# Substitutions in a minibinder against an Alienimonas DUF1499 protein

The target was a DUF1499 domain-containing protein from Alienimonas, and the sequence used may represent one domain of it.

Target sequence: MIWSLLSSAVPDVSGLAPGEPLPVCPKTPNCVCSEDGTPEARRVEPLPVHGDPAAAWGVLKAVIREDLGGKLRSDTGTVLHAVVRTLVLRFPDDLLARRDDEGGVIHLRSASRVGRSDLGTNRRRVDKLRTAYLKRLGASDE

The site comprised the target's N-terminal helix, an exposed hydrophobic loop with its flanking strands, and a second loop leading into a helix with several basic residues. The binder was a 66-residue design with two helices.

Starting binder sequence: LSEEKIELIEFYFYGASLLIREISKAIYRIINGDDDDDDEDDYDKLEDLIFEFLRFNDFVYDYLFN

Predicted structure:
């Protein structure tokens, strides 16, 4: 089937050591990342963590499932991989996160598996994620 | 015209028809919503569908000509 030719390899974070940054973005304009060293054109801000990092991680997972419609593929408690699929053709976009407790943030990487350009989709997804995440944190402060 | 390109063209027409149908439904829902019809979720869905279609077009074009 032609769809098997459309998919690239699934990213693998199972070997990521504690404190090891998320994989760098490829050169194609279909990836954004918050890790240090990411070029400005692909750079997004990490999520802030206020209070218990494990609680913030739980909020992040809820946003992924409930606001982005994503499915978790793996979650070690400090590193996760989720897949967010497009509405009709179900093209996979991969979302990676790692907890950086020393830095007080959660780092993010969002990338498309299919195509060379995402037309800004991954940046928009991170913006939507950030908005929902901060809203849930603000609500919990109330 | 290779077999792979023929299959991609057929897939394109099938995928495009699905996307056009869903975009048309989303537009209809926004225009003809219930009482207070400008739900941001409905508008977000339309935007997602439009960008999915654009990404699909870009992918098929790159495959056919690169």
């Amino acid at each position: 089937m032609i769809w098997s030719l459309l998919s690239s390899a699934v990213p693998d974070v199972s070997g990521l050591a504690p404190g090891e940054p998320l994989p760098v973005c490829p050169k194609t304009p279909n990836c954004v990342c918050s890790e240090d060293g990411t070029p400005e054109a692909r750079r997004v801000e990490p999520l802030p963590v206020h209070g218990d990092p494990a609680a913030a991680w739980g909020v992040l997972k809820a946003v992924i499932r409930e606001d982005l419609g994503g499915k978790l593929r793996s979650d070690t408690g400090t590193v996760l991989h989720a897949v967010v699929r497009t509405l009709v053709l179900r093209f996979p976009d991969d979302l990676l996160a790692r907890r950086d407790d020393e830095g007080g943030v959660i780092h993010l990487r969002s990338a498309s598996r299919v195509g060379r350009s995402d037309l800004g989709t991954n940046r928009r997804r991170v913006d939507k994620l950030r908005t929902a995440y901060l809203k849930r944190l603000g609500a919990s402060d109330e | 015209l290779s077999e792979e390109k023929i299959e991609l063209i057929e897939f394109y027409f099938y995928g495009a028809s699905l996307l056009i149908r869903e975009i048309s439904k989303a537009i209809y829902r926004i225009i003809n919503g219930d009482d207070d019809d400008d739900d941001e979720d409905d508008y977000d869905k339309l935007e997602d569908l439009i960008f999915e279609f654009l990404r699909f077009n870009d992918f098929v074009y790159d495959y056919l000509f690169n």

All structures were computer models, and effects on binding were predicted from their interfaces rather than measured. Substitutions always refer to the binder, and each design was built on and compared with the best design so far.

## 1. Positions 47, 52 and 63

The design with p.Glu47Ile + p.Glu52Arg + p.Tyr63His ranked far worse than the start. It could not be placed reliably on the target. In the binder's second helix, Glu52 had hydrogen-bonded to target Thr86 and the backbone of Leu87, Val88 and Leu89. Arginine cannot replace a carboxylate as a hydrogen-bond acceptor, a plausible cause given that the other two positions had made only marginal contacts.

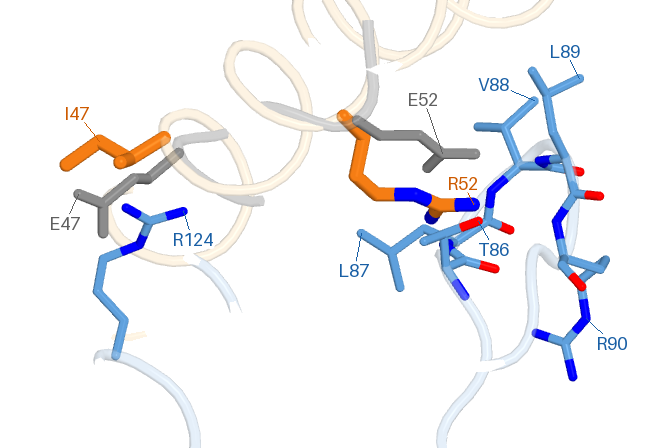
Binder p.Glu52Arg and p.Glu47Ile overlaid on the earlier pose near target Thr86–Arg90 and Arg124, with old side chains gray, new ones orange and target residues blue. Only one of the repeated predictions is pictured each time, with dashes for its possible hydrogen bonds; some don't hold up in repeat predictions, and the text doesn't count them.

## 2. Positions 4, 8, 51 and 55

With p.Glu4Met + p.Leu8Ile + p.Phe51Ile + p.Arg55Glu, the modelled interaction became weaker. Binder Arg55 had formed a salt bridge with target Asp93 and a hydrogen bond to Ser112. Glutamate lost both, bonding to Thr121 instead and placing negative charge beside Asp118. Contacts with target Ile2, Leu119 and Val88 also disappeared at binder positions 8, 51 and 18, respectively, so the cost may have been shared.

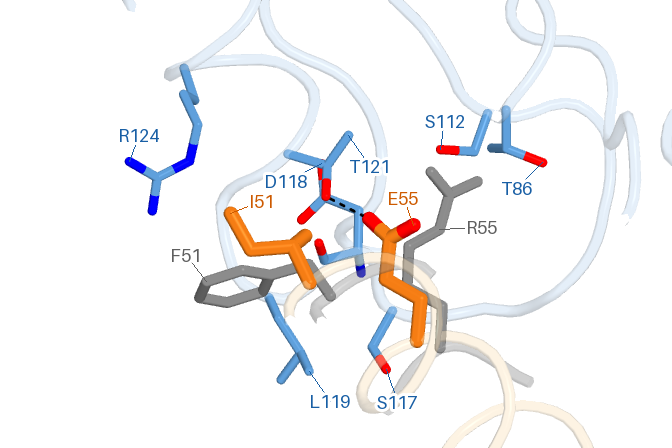
Binder p.Arg55Glu and p.Phe51Ile with target Ser112, Asp118, Leu119, Thr121 and Arg124.

## 3. Positions 18, 19 and 52

The combination p.Leu18Met + p.Leu19Ile + p.Glu52Gln was computed to be highly unfavorable. No dependable binding arrangement emerged. The two first-helix leucines had covered target Val88, with Leu19 also reaching Leu89. Their replacements stayed hydrophobic, whereas glutamine removed the charge and one acceptor oxygen of binder Glu52, suggesting that similar shape was not enough there.

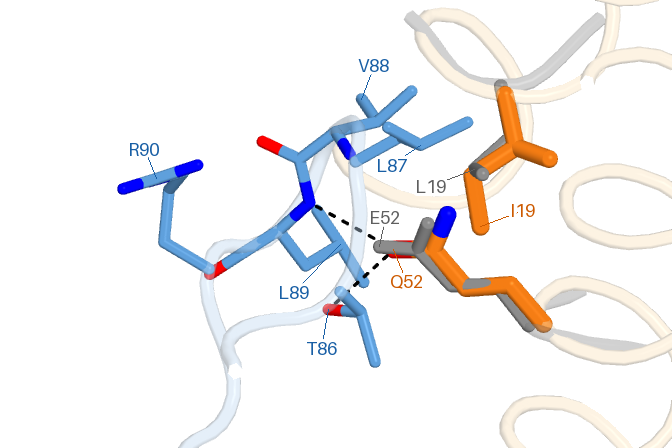
Binder p.Glu52Gln and p.Leu19Ile with target Thr86–Arg90.

## 4. Positions 13, 32, 47 and 51

Introducing p.Phe13Arg + p.Asn32Tyr + p.Glu47Ile + p.Phe51Leu strengthened the modelled interaction. Binder Ile47 rested against target Arg124, which glutamate had only grazed, while Leu51 made lighter contact than phenylalanine had. The unchanged binder Asp44 gained salt bridges to Arg124 and Lys128 and bonded to Arg124 through its own backbone. Positions 13 and 32 stayed off the interface. A better fit against the basic helix was a likely explanation, although no substitution was isolated. All four were carried forward in the new best design so far.

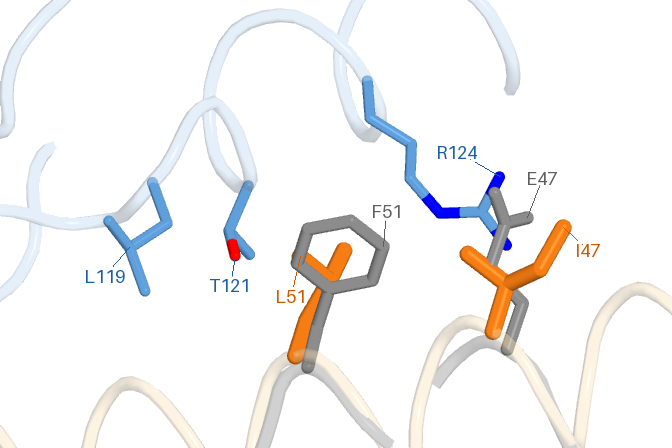
Binder p.Phe51Leu and p.Glu47Ile with target Leu119, Thr121 and Arg124.

## 5. Positions 44, 52 and 59

The p.Asp44Asn + p.Glu52Tyr + p.Phe59Lys design ranked far worse than design 4. Its position on the target was unresolved. Asparagine removed the charge paired with target Arg124 and Lys128, tyrosine replaced the loop-binding carboxylate, and lysine introduced charge where binder Phe59 had met target Trp3, Leu6 and Val114. Any of these could have contributed.

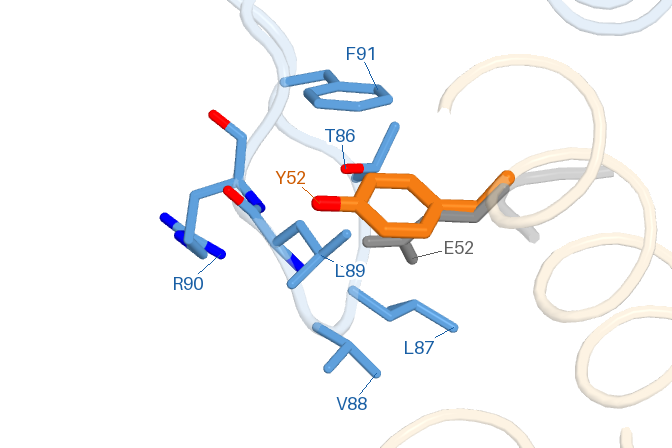
Binder p.Glu52Tyr overlaid on the earlier pose beside target Thr86–Phe91.

## 6. Positions 18, 45 and 63

After p.Leu18Met + p.Lys45Arg + p.Tyr63Phe, the ranking was essentially unchanged. Binder Met18 covered target Val88 as leucine had, and Arg45, like lysine, only brushed Leu87. Phe63 lost the tyrosine's contact with target Leu6. These conservative changes appeared tolerable together, but design 4 remained the best design so far.

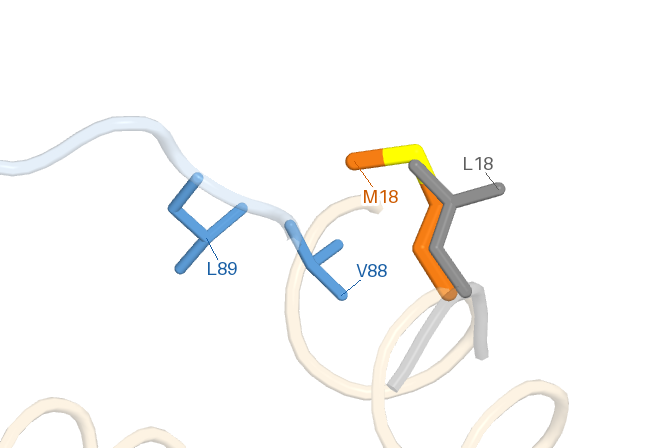
Binder p.Leu18Met with target Val88 and Leu89.

## 7. Positions 45, 48, 52 and 62

Combining p.Lys45Arg + p.Asp48Asn + p.Glu52Arg + p.Asp62Asn was computed to be strongly unfavorable. The model gave no trustworthy complex. Besides replacing binder Glu52, this design neutralized Asp48, which had formed salt bridges with target Arg124 and Lys128. Those losses probably mattered more than the changes at the peripheral positions 45 and 62.

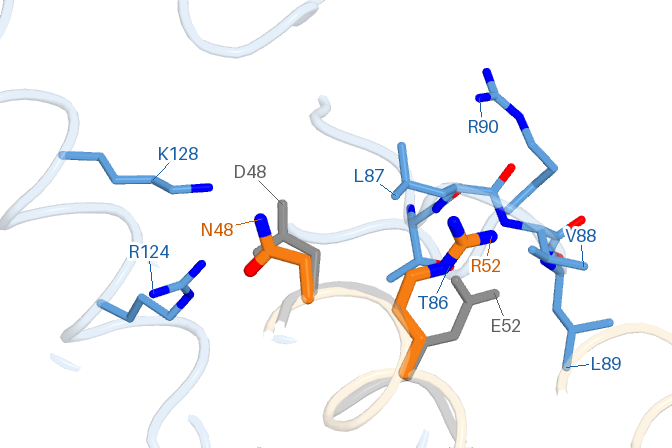
Binder p.Glu52Arg and p.Asp48Asn overlaid on the earlier pose near target Thr86–Arg90, Arg124 and Lys128.

## 8. Positions 4, 8, 49 and 58

The modelled interaction weakened sharply with p.Glu4Tyr + p.Leu8Trp + p.Leu49Arg + p.Asp58Tyr. This happened even though binder Trp8 added contact with target Leu6 and Tyr58 reached Leu119. Binder Arg49 still lay against target Leu87, but put a charge beside a hydrophobic side chain, while Tyr58 removed an acid near Arg116. Both might have been costly, but the contacts alone did not explain so large a drop.

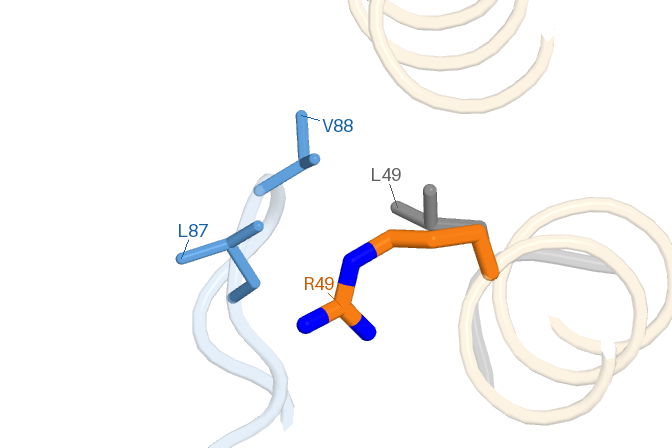
Binder p.Leu49Arg with target Leu87 and Val88.

## 9. Positions 19, 44, 49 and 55

A far worse ranking followed p.Leu19Ile + p.Asp44Asn + p.Leu49Phe + p.Arg55Gln. Binder Ile19 preserved the leucine's contacts, and Phe49 added target Val88. However, Asn44 kept only its backbone bond to target Arg124, and Gln55 exchanged the links to Asp93 and Ser112 for a hydrogen bond to Thr121. Losing salt bridges at both positions probably outweighed the extra hydrophobic contact.

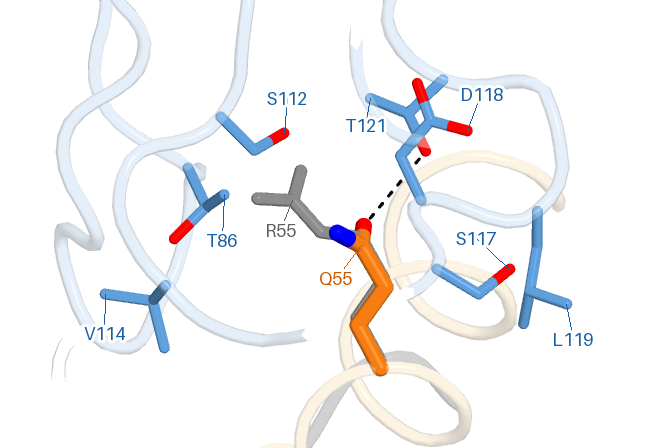
Binder p.Arg55Gln with target Ser112, Asp118, Leu119 and Thr121.

## 10. Positions 8, 11, 55 and 58

The aromatic set p.Leu8Trp + p.Phe11Tyr + p.Arg55Tyr + p.Asp58Trp gave a much weaker modelled interaction. Binder Tyr55 lay against target Phe91 and bonded to the Val114 backbone, but lost the arginine's links to Asp93 and Ser112. Binder Tyr11 no longer reached target Ile2, and Trp58 only skimmed Leu119. Aromatic bulk apparently did not compensate for the lost charge pairing.

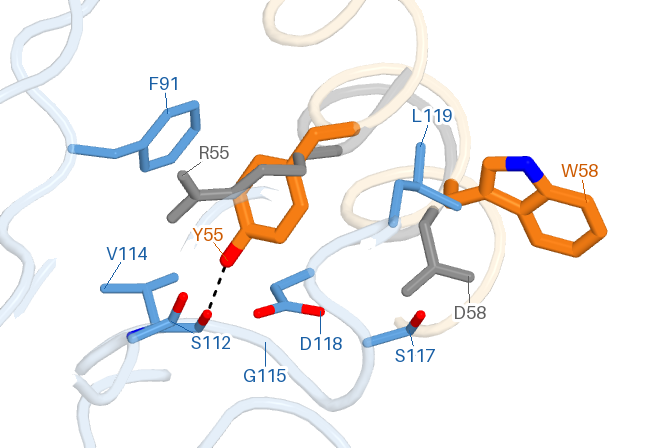
Binder p.Arg55Tyr and p.Asp58Trp with target Phe91, Ser112, Val114 and Ser117–Leu119.

## 11. Positions 11, 51 and 63

The design carrying p.Phe11Leu + p.Leu51Gln + p.Tyr63Phe ranked worse. Binder Gln51 gained hydrogen bonds to target Thr121 and the Leu119 backbone, and Phe63 still touched Leu6. Meanwhile, the smaller Leu11 lost target Trp3, and binder Asp48 lost its salt bridge to Lys128. The new bonds may have offered little net benefit, since polar groups must shed water to form them.

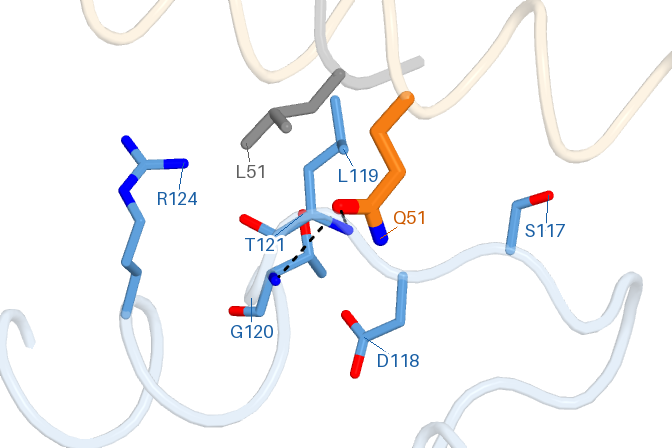
Binder p.Leu51Gln with target Ser117–Thr121 and Arg124.

## 12. Positions 4, 8 and 52

The substitutions p.Glu4Asp + p.Leu8Phe + p.Glu52Leu were computed to be very unfavorable. The binder's placement became uncertain. Positions 4 and 8 had contacted only target Ile2, making position 52 the likelier cause. Leucine might have seemed suited to the hydrophobic Leu87–Leu89 loop, but its side chain cannot hydrogen-bond to that loop's backbone.

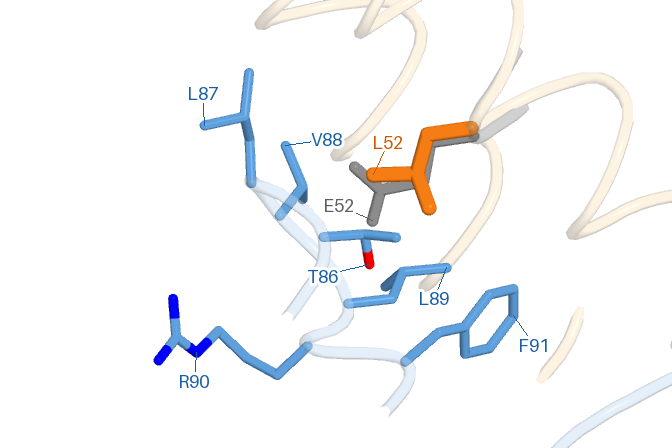
Binder p.Glu52Leu overlaid on the earlier pose beside target Thr86–Phe91.

## 13. Positions 11, 48 and 54

With p.Phe11Glu + p.Asp48Tyr + p.Leu54Met, the modelled interaction stayed about as strong. Binder Tyr48 traded two salt bridges for packing against target Thr121 and Arg124. Glu11 lost target Trp3 but bonded to the Ile2 backbone, while Met54 retained Leu119. Binder Leu51 also settled closer to the target, although Asp44 lost its backbone bond. Gains and losses seemed to cancel, and design 4 was retained.

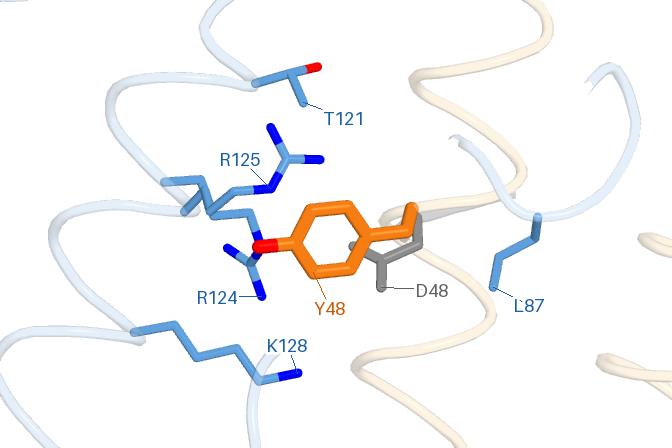
Binder p.Asp48Tyr with target Thr121, Arg124, Arg125 and Lys128.

## 14. Positions 44, 48 and 52

The p.Asp44Glu + p.Asp48Arg + p.Glu52Leu design ranked much worse. No credible docking was obtained. Position 44 remained acidic, but binder Arg48 would have faced the like charges of target Arg124 and Lys128. Any repulsion would have added to the loss of the loop hydrogen bonds at position 52.

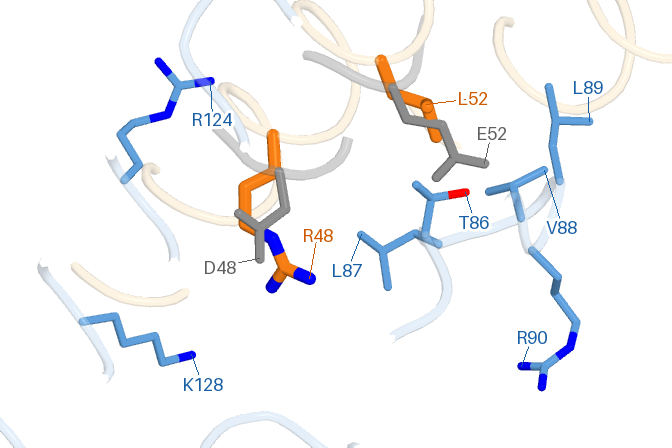
Binder p.Glu52Leu and p.Asp48Arg with target Thr86–Arg90, Arg124 and Lys128.

## 15. Positions 52, 54, 55 and 63

Together, p.Glu52Arg + p.Leu54Ala + p.Arg55Phe + p.Tyr63Gln were computed to be highly unfavorable. The complex could not be modelled with confidence. The design removed the side chains bonding to the target's Thr86–Leu89 segment and Asp93, and reduced the hydrophobic surface facing Leu119 and Leu6. The individual effects could not be separated.

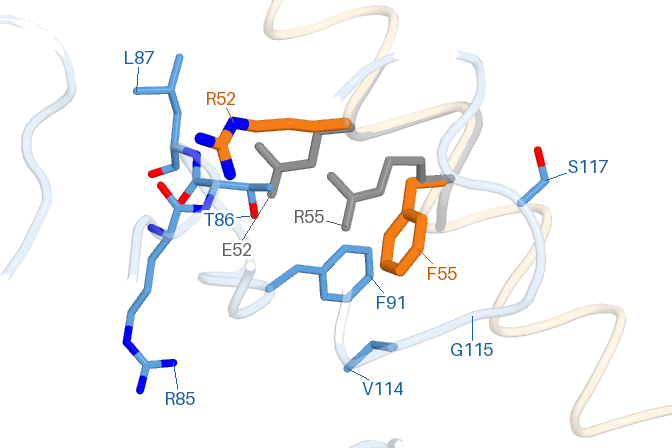
Binder p.Arg55Phe and p.Glu52Arg overlaid on the earlier pose near target Thr86, Leu87, Phe91 and Val114.

## 16. Positions 8, 45 and 63

The design with p.Leu8Met + p.Lys45Arg + p.Tyr63Phe ranked better than design 4. The contacts did not explain the gain: binder Met8 lost steady contact with target Ile2, Arg45 remained marginal at Leu87, and Phe63 left Leu6 for a light touch on Leu5. The latter two substitutions had also appeared in the neutral design 6, but alongside p.Leu18Met, so Met8 was not isolated. All three were carried forward in the new best design so far.

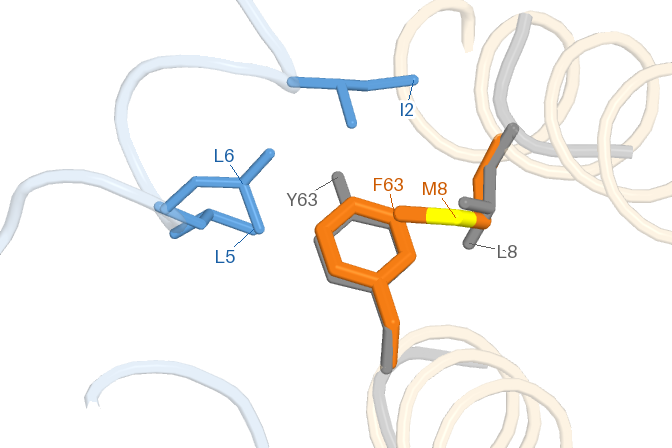
Binder p.Tyr63Phe and p.Leu8Met with target Ile2, Leu5 and Leu6.

## 17. Positions 17, 18 and 44

Relative to design 16, p.Ser17Ala + p.Leu18Met + p.Asp44Ser weakened the modelled interaction. Position 17 stayed clear of the target, and binder Met18 kept its contact with target Val88. Ser44 still hydrogen-bonded to target Arg124 and Lys128 but could not form salt bridges, suggesting that the aspartate's charge mattered.

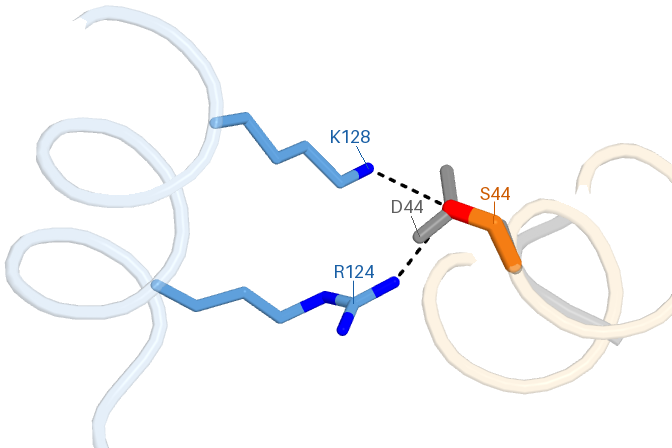
Binder p.Asp44Ser with target Arg124 and Lys128.

## 18. Positions 7, 49 and 55

The p.Glu7Leu + p.Leu49Tyr + p.Arg55Gln design ranked far worse. Binder Leu7 made no steady target contact, and Tyr49 added Val88 to its contact with Leu87. Gln55 met target Phe91 and the Val114 backbone but lost Asp93 and Ser112. As in design 9, the missing salt bridge was a likely cause, though both designs also had an aromatic residue at position 49.

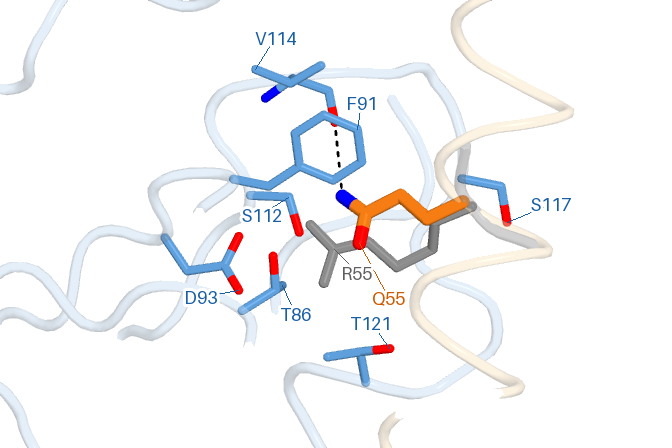
Binder p.Arg55Gln with target Phe91, Asp93, Ser112 and Val114.

## 19. Positions 11, 52 and 55

For p.Phe11Leu + p.Glu52Arg + p.Arg55Lys, the computed effect was severely unfavorable. No reliable bound orientation was found. Binder Leu11 offered less surface to target Ile2 and Trp3, and Lys55 kept the positive charge without arginine's hydrogen-bonding geometry. Because binder Glu52 was also replaced, whether lysine could serve at position 55 remained open.

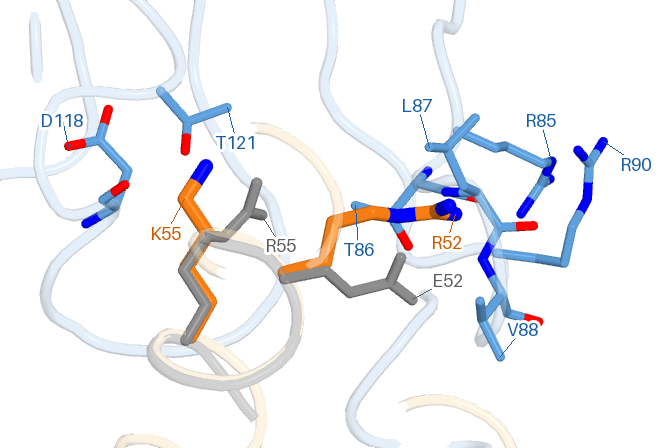
Binder p.Glu52Arg and p.Arg55Lys overlaid on the earlier pose near target Thr86–Val88, Asp118 and Thr121.

## Final design and preferences of the target

Design 16 was the best overall, ranking far better than the start with a confidently predicted interface. It carried p.Leu8Met + p.Phe13Arg + p.Asn32Tyr + p.Lys45Arg + p.Glu47Ile + p.Phe51Leu + p.Tyr63Phe.

Final binder sequence: LSEEKIEMIEFYRYGASLLIREISKAIYRIIYGDDDDDDEDDYDRLIDLILEFLRFNDFVYDFLFN

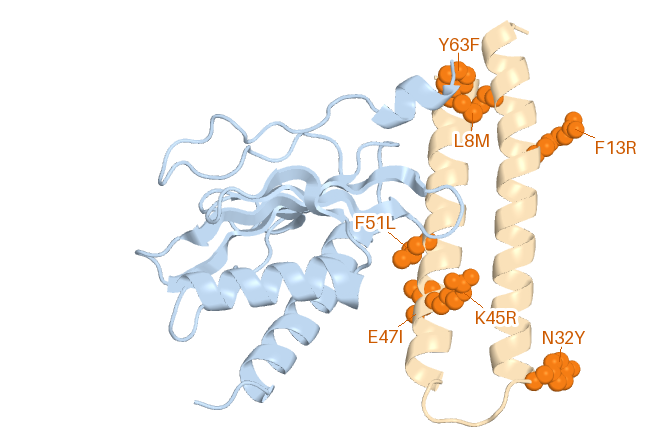
The final complex, with the target pale blue, the binder pale orange and side chains differing from the start as orange spheres.

The predictions favored two charged anchors on the binder's second helix: Glu52, bonding to target Thr86 and the Leu87–Leu89 backbone, and Arg55, engaging Asp93 and Ser112. Every design replacing either ranked worse, and none lacking Glu52 could be placed reliably, although other substitutions were always present. Against target Arg124 and Lys128, the models favored binder Asp44, with Ile47 alongside. Position 48 appeared more flexible, accepting aspartate or, in one combination, tyrosine.

Hydrophobic side chains completed the predicted interface. Binder Leu18, Leu19, Leu49 and Phe56 covered target Leu87–Leu89 and Phe91, while Leu54 met Leu119. Binder Phe11 and Phe59 faced the target's N-terminal helix, with Phe59 also reaching Val114. Methionine appeared tolerable at positions 18 and 54.

The predictions argued against replacing either anchor, neutralizing Asp44, directing positive charge at the basic helix, or giving up salt bridges at positions 44 and 55 in exchange for aromatic bulk or neutral hydrogen bonds.